Biochemist: The target is a bacterial thioredoxin-like fold domain-containing protein: MKEVKVLGTGCAKCKTLVAMVEQAAMRTGTAIDLEKVEDMARIIGYGVMATPALVIEGRVVHSGSLPEAGAIDRLLQES

The starting nanobody, numbered sequentially along its chain as the target is, reads: QLQLVESGGGLVQPGGSLRLSCEASGFISSSGHSGWYRQAPGKQRELVAFILSDGSTDYADSVKGRFTISRDNAKNTVYLQMNSLRPEDTAIYYCATLRRLSPGSGSLYFYWGKGTPVTVSS

Predicted structure:
């Protein structure tokens, strides 16, 4: 099971990123713990400069834009 | 108790067709994302097709144009129509659904069926 967080305040890109993560989970057969983090104090605590941001296993792996779909697949498949 | 039960597998000749069914119990199938996966002996499990809760679909390249995934919400069942079957389609086919344990939960889990074997040989 991969822990995944999507940081952002409910914008259209944030919804898109959530969908991209769920599709990547389907493509890779990876169970995920997906949380949408919309609370600004929590978002600031991750130290990102822009949203949406993608956090996998506690590490910010992408921020300020939407990642490539294949990049998410690879990140979910890493040990 | 959440369950997925596959049916419709069997032995078929090359060029034949099969329709697999995956009936969900204990949850509403359209509340999650459902898919078909297959595993041939000595190989890793691979995606065949999926259907998202919003109805959008995608397929592995090896089955595009031959297989169709669909859902009947009234029967709480996901289907895989397999046409133009080839010997390389021989595998155990598994239904899976990715869904939340409960509303408001952050965790999405795969619930797997037991599998239904498909053999394509002359």

Structural biologist: All structures and binding effects here are computed, not measured.

Biochemist: The first candidate has L52T in CDR2 and G106T in CDR3. L52 rests on target Q23, while G106 shares a backbone hydrogen bond with target L34. What happens?

Structural biologist: The pair is predicted to boost binding and becomes the baseline. T106 keeps the backbone bond, adds a hydrogen bond to target D33 and lies against target E35. T52 only grazes target Q23, and binder L108 leaves target E22. The added strand contacts probably help, though neither edit is isolated.

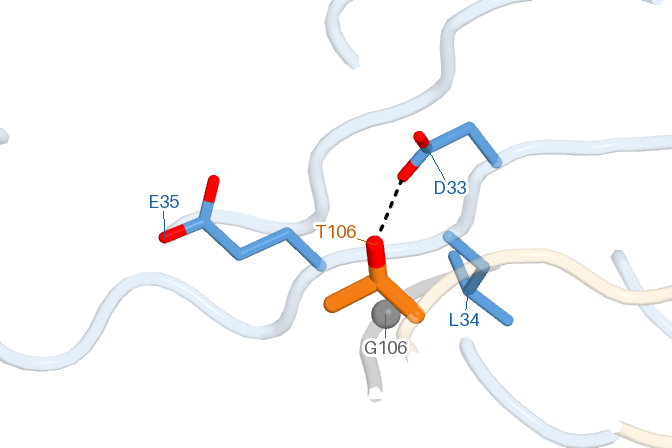
G106T is shown with target D33, L34 and E35, the old residue in gray, the new in orange and the target's in blue. Here and below, any dashes link polar atoms that lie close in one sampled model; some don't hold up in repeat predictions, and the text doesn't count them.

Biochemist: What about L98H with L108D, both in CDR3? L98 touches M26 on the target's helix. L108 contacts target I32 and L34 and pairs backbones with that I32.

Structural biologist: They are predicted to diminish binding greatly, and no reliable binding arrangement emerges. Both put polar groups against greasy side chains, which likely costs hydrophobic packing.

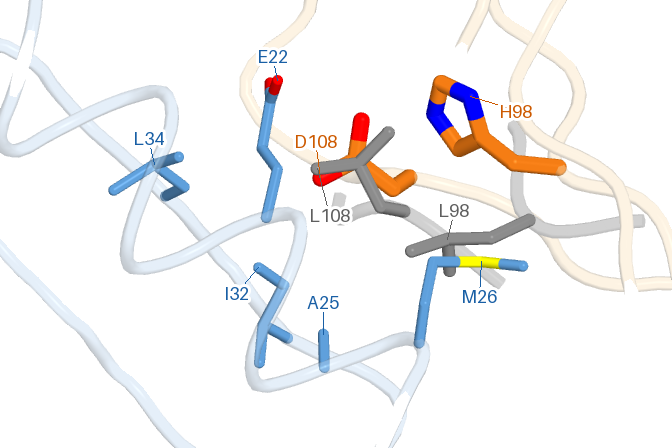
L98H and L108D are overlaid on the earlier pose, beside target E22, A25, M26, I32 and L34.

Biochemist: Suppose the edits stay hydrophobic, with F50L and L98F? F50, in CDR2, spans target Q23, M26 and R27, and L98 shares that methionine.

Structural biologist: This candidate is predicted to diminish binding sharply. Its placement is uncertain, so I can only infer that shape matters around target M26, along with hydrophobicity.

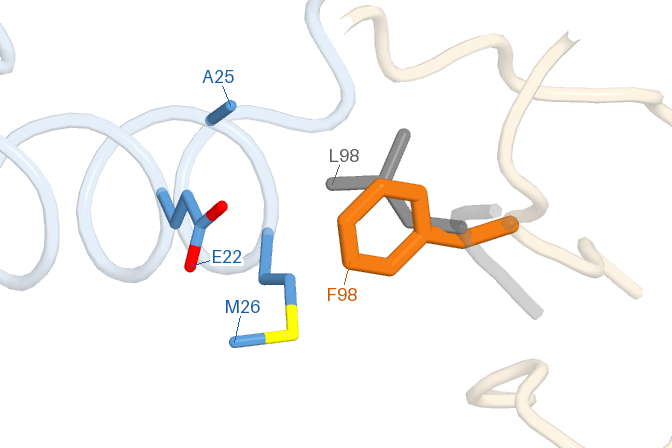
L98F appears with target E22, A25 and M26.

Biochemist: In CDR3, R100 only brushes target E22 and L34, and Y109 leans on target M1. How do R100F and Y109Q fare?

Structural biologist: Together they are predicted to diminish binding severely, leaving no dependable model of the complex. Glutamine may cover the target's methionine less well than a ring does, but losing the arginine could also matter.

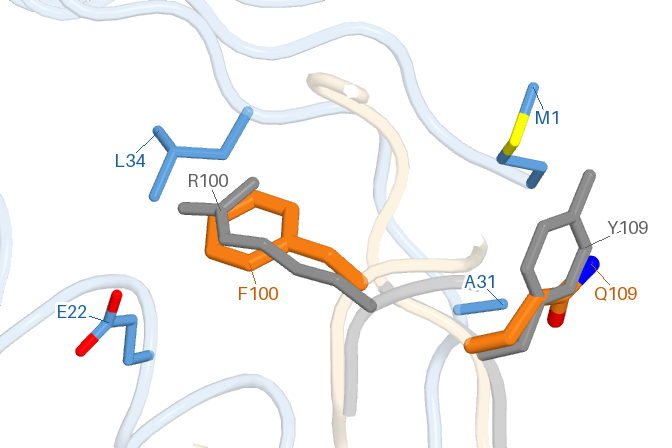
R100F and Y109Q are drawn with target M1, E22, A31 and L34.

Biochemist: And Y109L with F110V? Y109 has that contact with target M1, while F110 covers target A25, M26, G29 and T30.

Structural biologist: These edits are also predicted to diminish binding greatly. There are no trustworthy contacts to read, but shrinking two neighboring aromatics may leave the end of the target's helix and the nearby loops poorly covered.

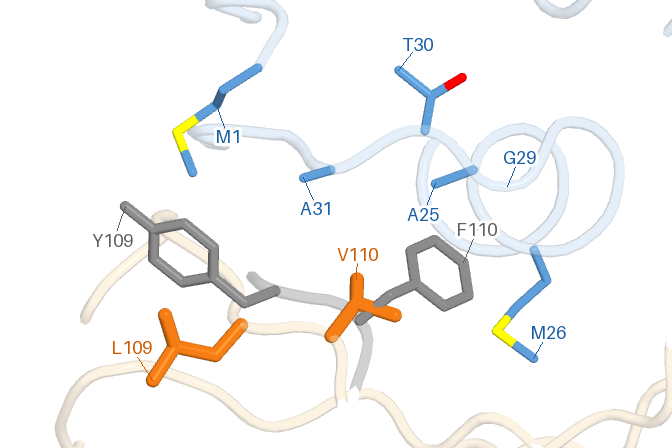
Y109L and F110V are laid onto the earlier pose, near target M1, A25, M26, G29, T30 and A31.

Biochemist: S107 touches target M1 and hydrogen-bonds to target D33. What does S107P do?

Structural biologist: It is predicted to boost binding strongly, and it joins the baseline. Proline gives up the hydrogen bond but nestles against both residues. Binder R100 now bonds to the backbone of target L34, and binder T106 gains packing there. Proline restricts the backbone, so it plausibly holds CDR3 in a shape that suits the target's strand.

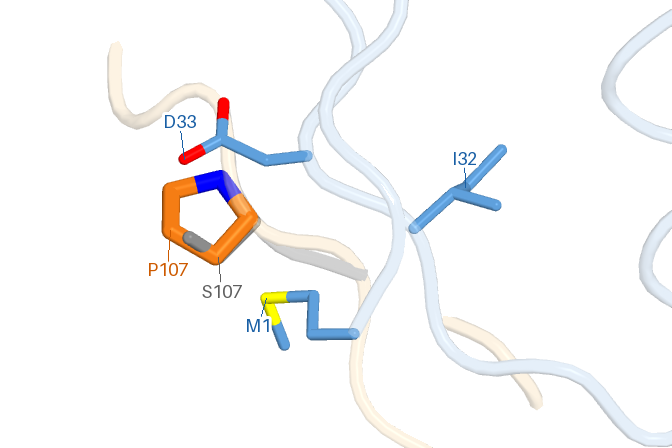
S107P is shown beside target M1, I32 and D33.

Biochemist: Take T106N with L108S. T106 engages target D33, L34 and E35, and L108 sits against target I32 and L34.

Structural biologist: That combination is predicted to diminish binding markedly, with no convincing docked structure. Both new residues could still make backbone bonds, so I suspect the side chains, perhaps because serine cannot replace leucine's nonpolar surface.

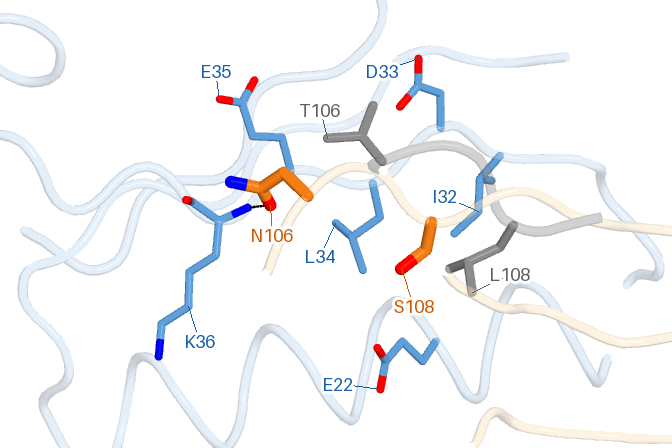
T106N and L108S appear with target E22 and I32 through K36.

Biochemist: What of G35D and P107M? Binder G35, in CDR1, scarcely reaches target M26, while P107 rests on target M1 and D33.

Structural biologist: They are predicted to diminish binding steeply, and the nanobody cannot be placed with confidence. Aspartate may force a charge into a tight space, and methionine lacks proline's rigidity. Either could be responsible.

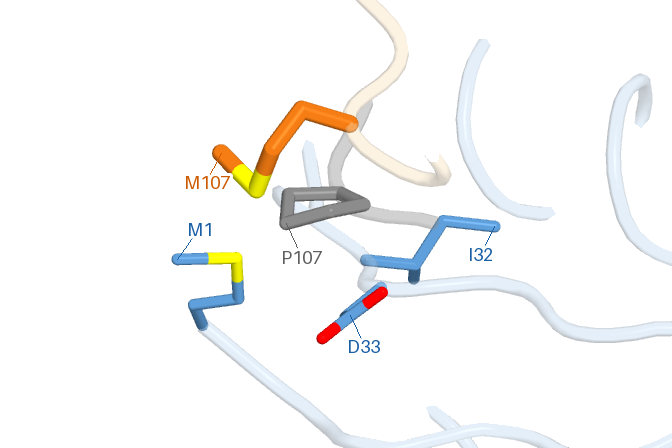
P107M is drawn with target M1, I32 and D33.

Biochemist: T106 hydrogen-bonds to target D33, and P107 lies against the same acid. How does T106V with P107K compare?

Structural biologist: It is predicted to diminish binding by a wide margin. Lysine could in principle pair with that acid, but no credible complex supports this. Valine lacks threonine's hydroxyl, and removing proline may loosen the loop.

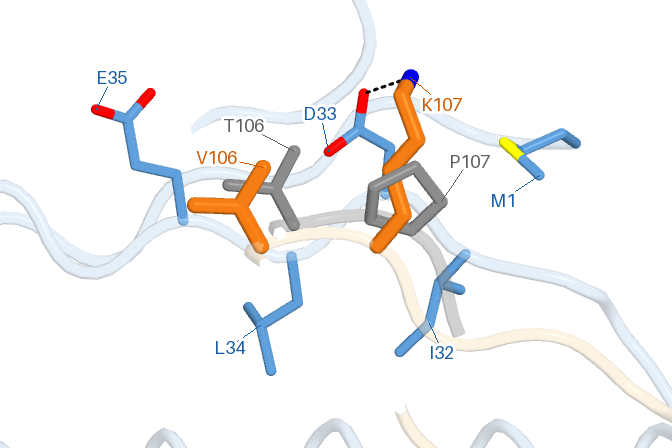
T106V and P107K are shown with target M1 and I32 through E35.

Biochemist: Now S56Y and F110I. S56, in CDR2, has no lasting contact with the target, while F110 covers target A25, M26 and G29 through A31.

Structural biologist: This pair is predicted to boost binding, and both edits enter the baseline. Y56 reaches target Q23. I110 has a smaller footprint, on target G29 and A31, and binder Y37 also settles against that glycine. The tyrosine at 56 probably extends the interface along the helix, though this candidate cannot separate the edits.

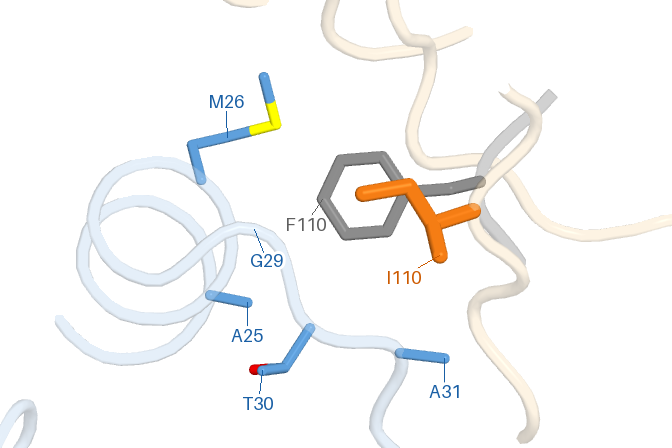
F110I appears beside target A25, M26, G29, T30 and A31.

Biochemist: With Y56 on target Q23 and L108 on target I32 and L34, what follows from Y56N and L108V?

Structural biologist: The two are predicted to diminish binding heavily, and the binding geometry is unresolved. Both side chains are shorter and may no longer reach their partners.

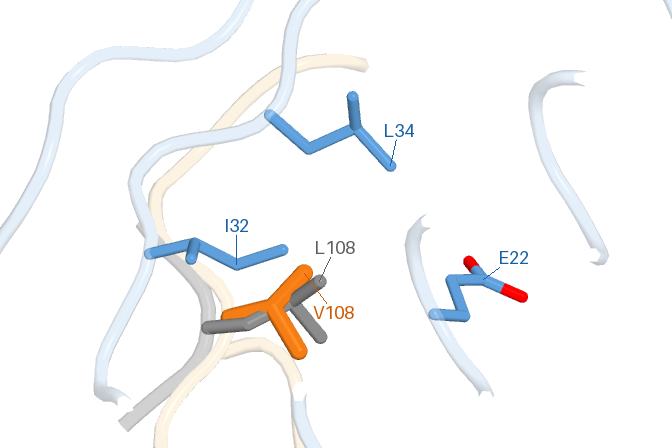
L108V is shown with target E22, I32 and L34.

Biochemist: How about T106E alone? The threonine hydrogen-bonds to target D33 and the L34 backbone, and touches target E35.

Structural biologist: That single edit is predicted to diminish binding greatly. Glutamate still touches target E35, but both hydrogen bonds vanish and its negative charge sits near target D33 and E35, making repulsion the likely cause. Binder L108 regains target E22, but binder R100 loses its bond to target L34 and binder Y37 leaves target G29.

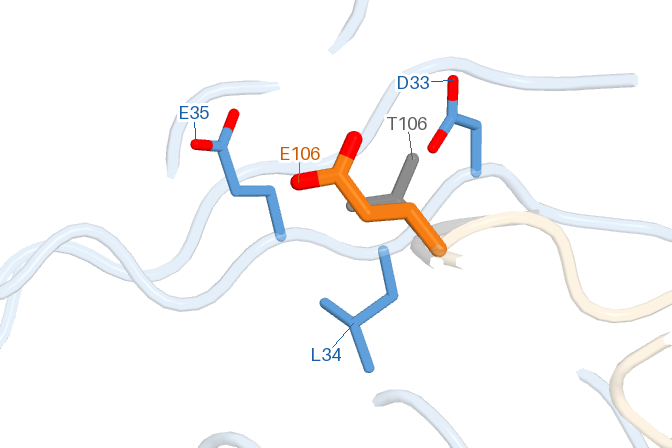
T106E is drawn beside target D33, L34 and E35.

Biochemist: Then consider T106K with Y109D, replacing the threonine beside those acids and the tyrosine on target M1.

Structural biologist: This too is predicted to diminish binding sharply. K106 keeps the backbone bond and forms a salt bridge with target E35, though it only touches target D33, without the hydrogen bond. D109 hardly reaches target M1 or A31. The salt bridge apparently cannot offset what is lost, but lysine's own effect remains unknown.

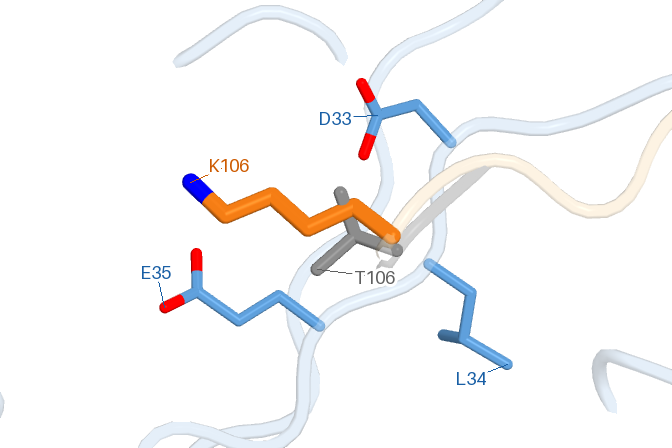
T106K appears with target D33, L34 and E35.

Biochemist: What if T106K comes with L98Y instead? T106 lies along target D33 through E35, and L98 meets target M26.

Structural biologist: The combination is predicted to diminish binding severely, with no reliable fit to inspect. Tyrosine may suit the space by the methionine less well than leucine, although the lysine could contribute.

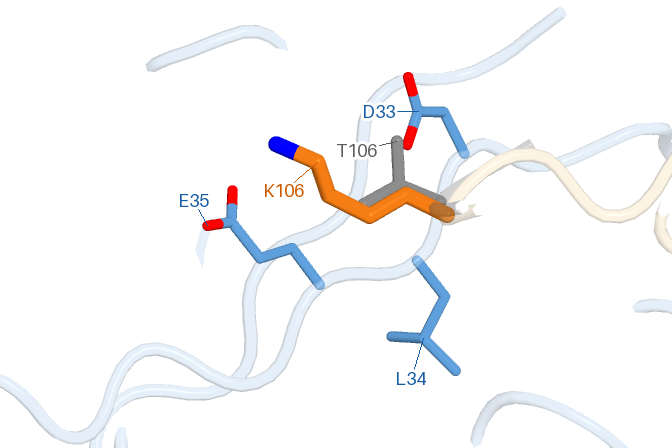
This candidate's T106K is shown near target D33, L34 and E35.

Biochemist: And two serines, Y56S and T106S? Y56 contacts target Q23, and T106 both bonds to and rests on the target's strand.

Structural biologist: They are predicted to diminish binding substantially. S106 keeps both hydrogen bonds but loses packing against target L34 and E35. S56 makes no persistent contact, and binder H33 loses its packing against target E22. Reduced contact at either site might explain it.

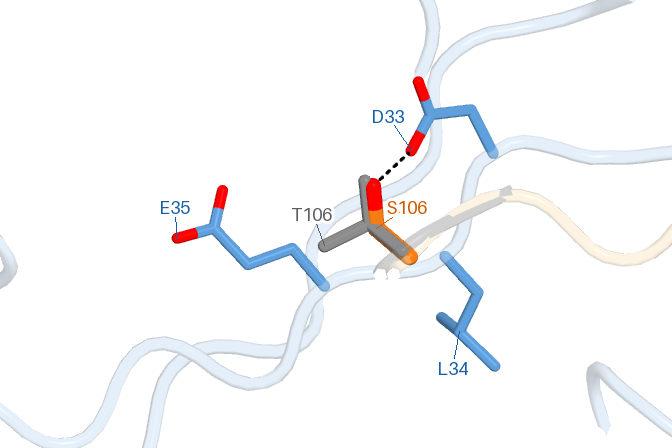
T106S is drawn with target D33, L34 and E35.

Biochemist: What does Y56S do by itself, removing the ring from target Q23?

Structural biologist: Even alone it is predicted to diminish binding greatly, and no clear placement survives. That isolates Y56 as important in this baseline, probably through its helix contact. The contacts do not explain why the double serine candidate keeps a defined position when this one does not.

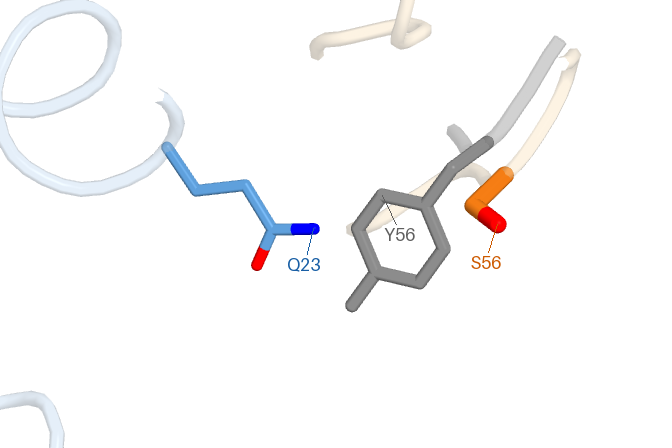
Y56S appears beside target Q23.

Biochemist: How does T106S fare with I110L? T106 engages target D33 through E35, and I110 touches target G29 and A31.

Structural biologist: Binding is predicted to stay about the same, so the baseline stands. S106 retains both hydrogen bonds and touches target E35, while L110 covers target G29, T30 and A31. A small hydroxyl side chain seems sufficient at 106, at least alongside this leucine.

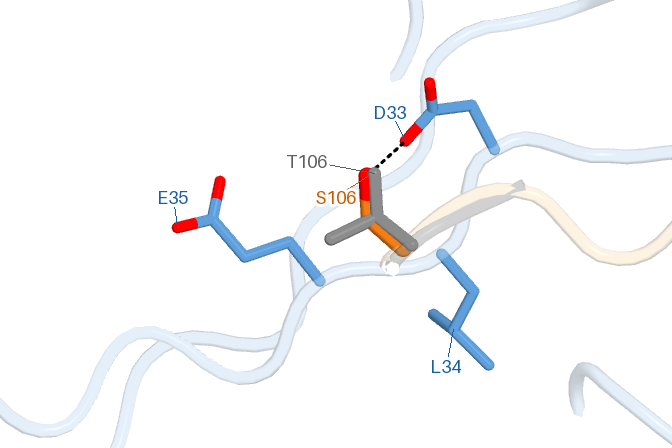
This candidate's T106S is shown with target D33, L34 and E35.

Biochemist: What about F50K with L98Q? F50 lies against target Q23 and M26, and L98 against that same methionine.

Structural biologist: These edits are predicted to diminish binding drastically, and the nanobody docks differently. K50 finds no stable partner, while Q98 touches and hydrogen-bonds to target T9. Polar replacements probably dismantle the hydrophobic patch that receives target M26.

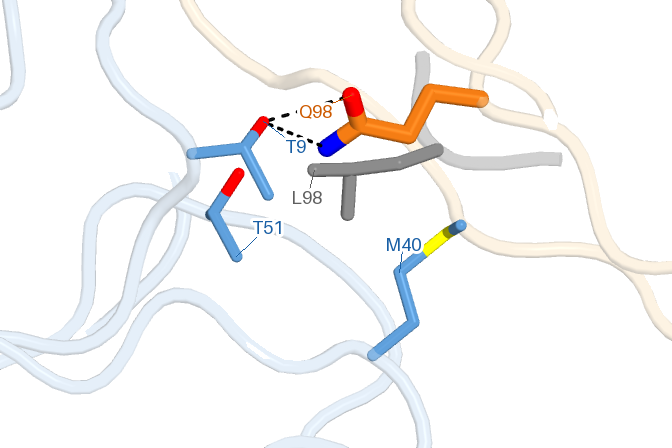
L98Q is shown with target T9, M40 and T51, with the old binder laid onto the new pose.

Biochemist: Which design ranks highest overall?

Structural biologist: The one carrying L52T, S56Y, G106T, S107P and F110I. Together these are predicted to boost binding greatly over the start, with a confidently modelled interface. Its sequence is: QLQLVESGGGLVQPGGSLRLSCEASGFISSSGHSGWYRQAPGKQRELVAFITSDGYTDYADSVKGRFTISRDNAKNTVYLQMNSLRPEDTAIYYCATLRRLSPGSTPLYIYWGKGTPVTVSS

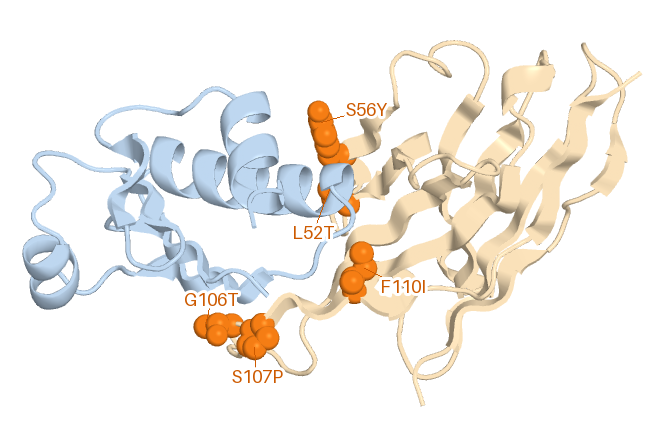
The whole final complex shows the target in pale blue and the binder in pale orange, with side chains that differ from the start as orange spheres.

Biochemist: So what does this target want from a binder?

Structural biologist: The predictions favor covering its helix while pairing with its strand. On the helix, binder H33, F50 and L98 surround target M26, and binder Y56 adds a ring against target Q23. Binder H33 also hydrogen-bonds to target E22, framework Y37 bonds to the backbone of target M26, and framework L47 meets target R27.

Along the strand, binder positions 106 and 108 pair backbones with target L34 and I32, supported by binder R100. The favored side chains are a small hydroxyl bearer at 106 for target D33, proline at 107, leucine at 108 and tyrosine at 109 over target M1. At 110, a sizeable hydrophobic residue such as isoleucine or leucine suits the target's G29 to A31 loop.

The clearest things to avoid are an acid at 106 and trimming Y56 to serine, since each alone is predicted to diminish binding greatly. The predictions also disfavor replacing binder F50, L98, P107, L108 or Y109, even with the hydrophobic alternatives tried, though that evidence comes from paired edits.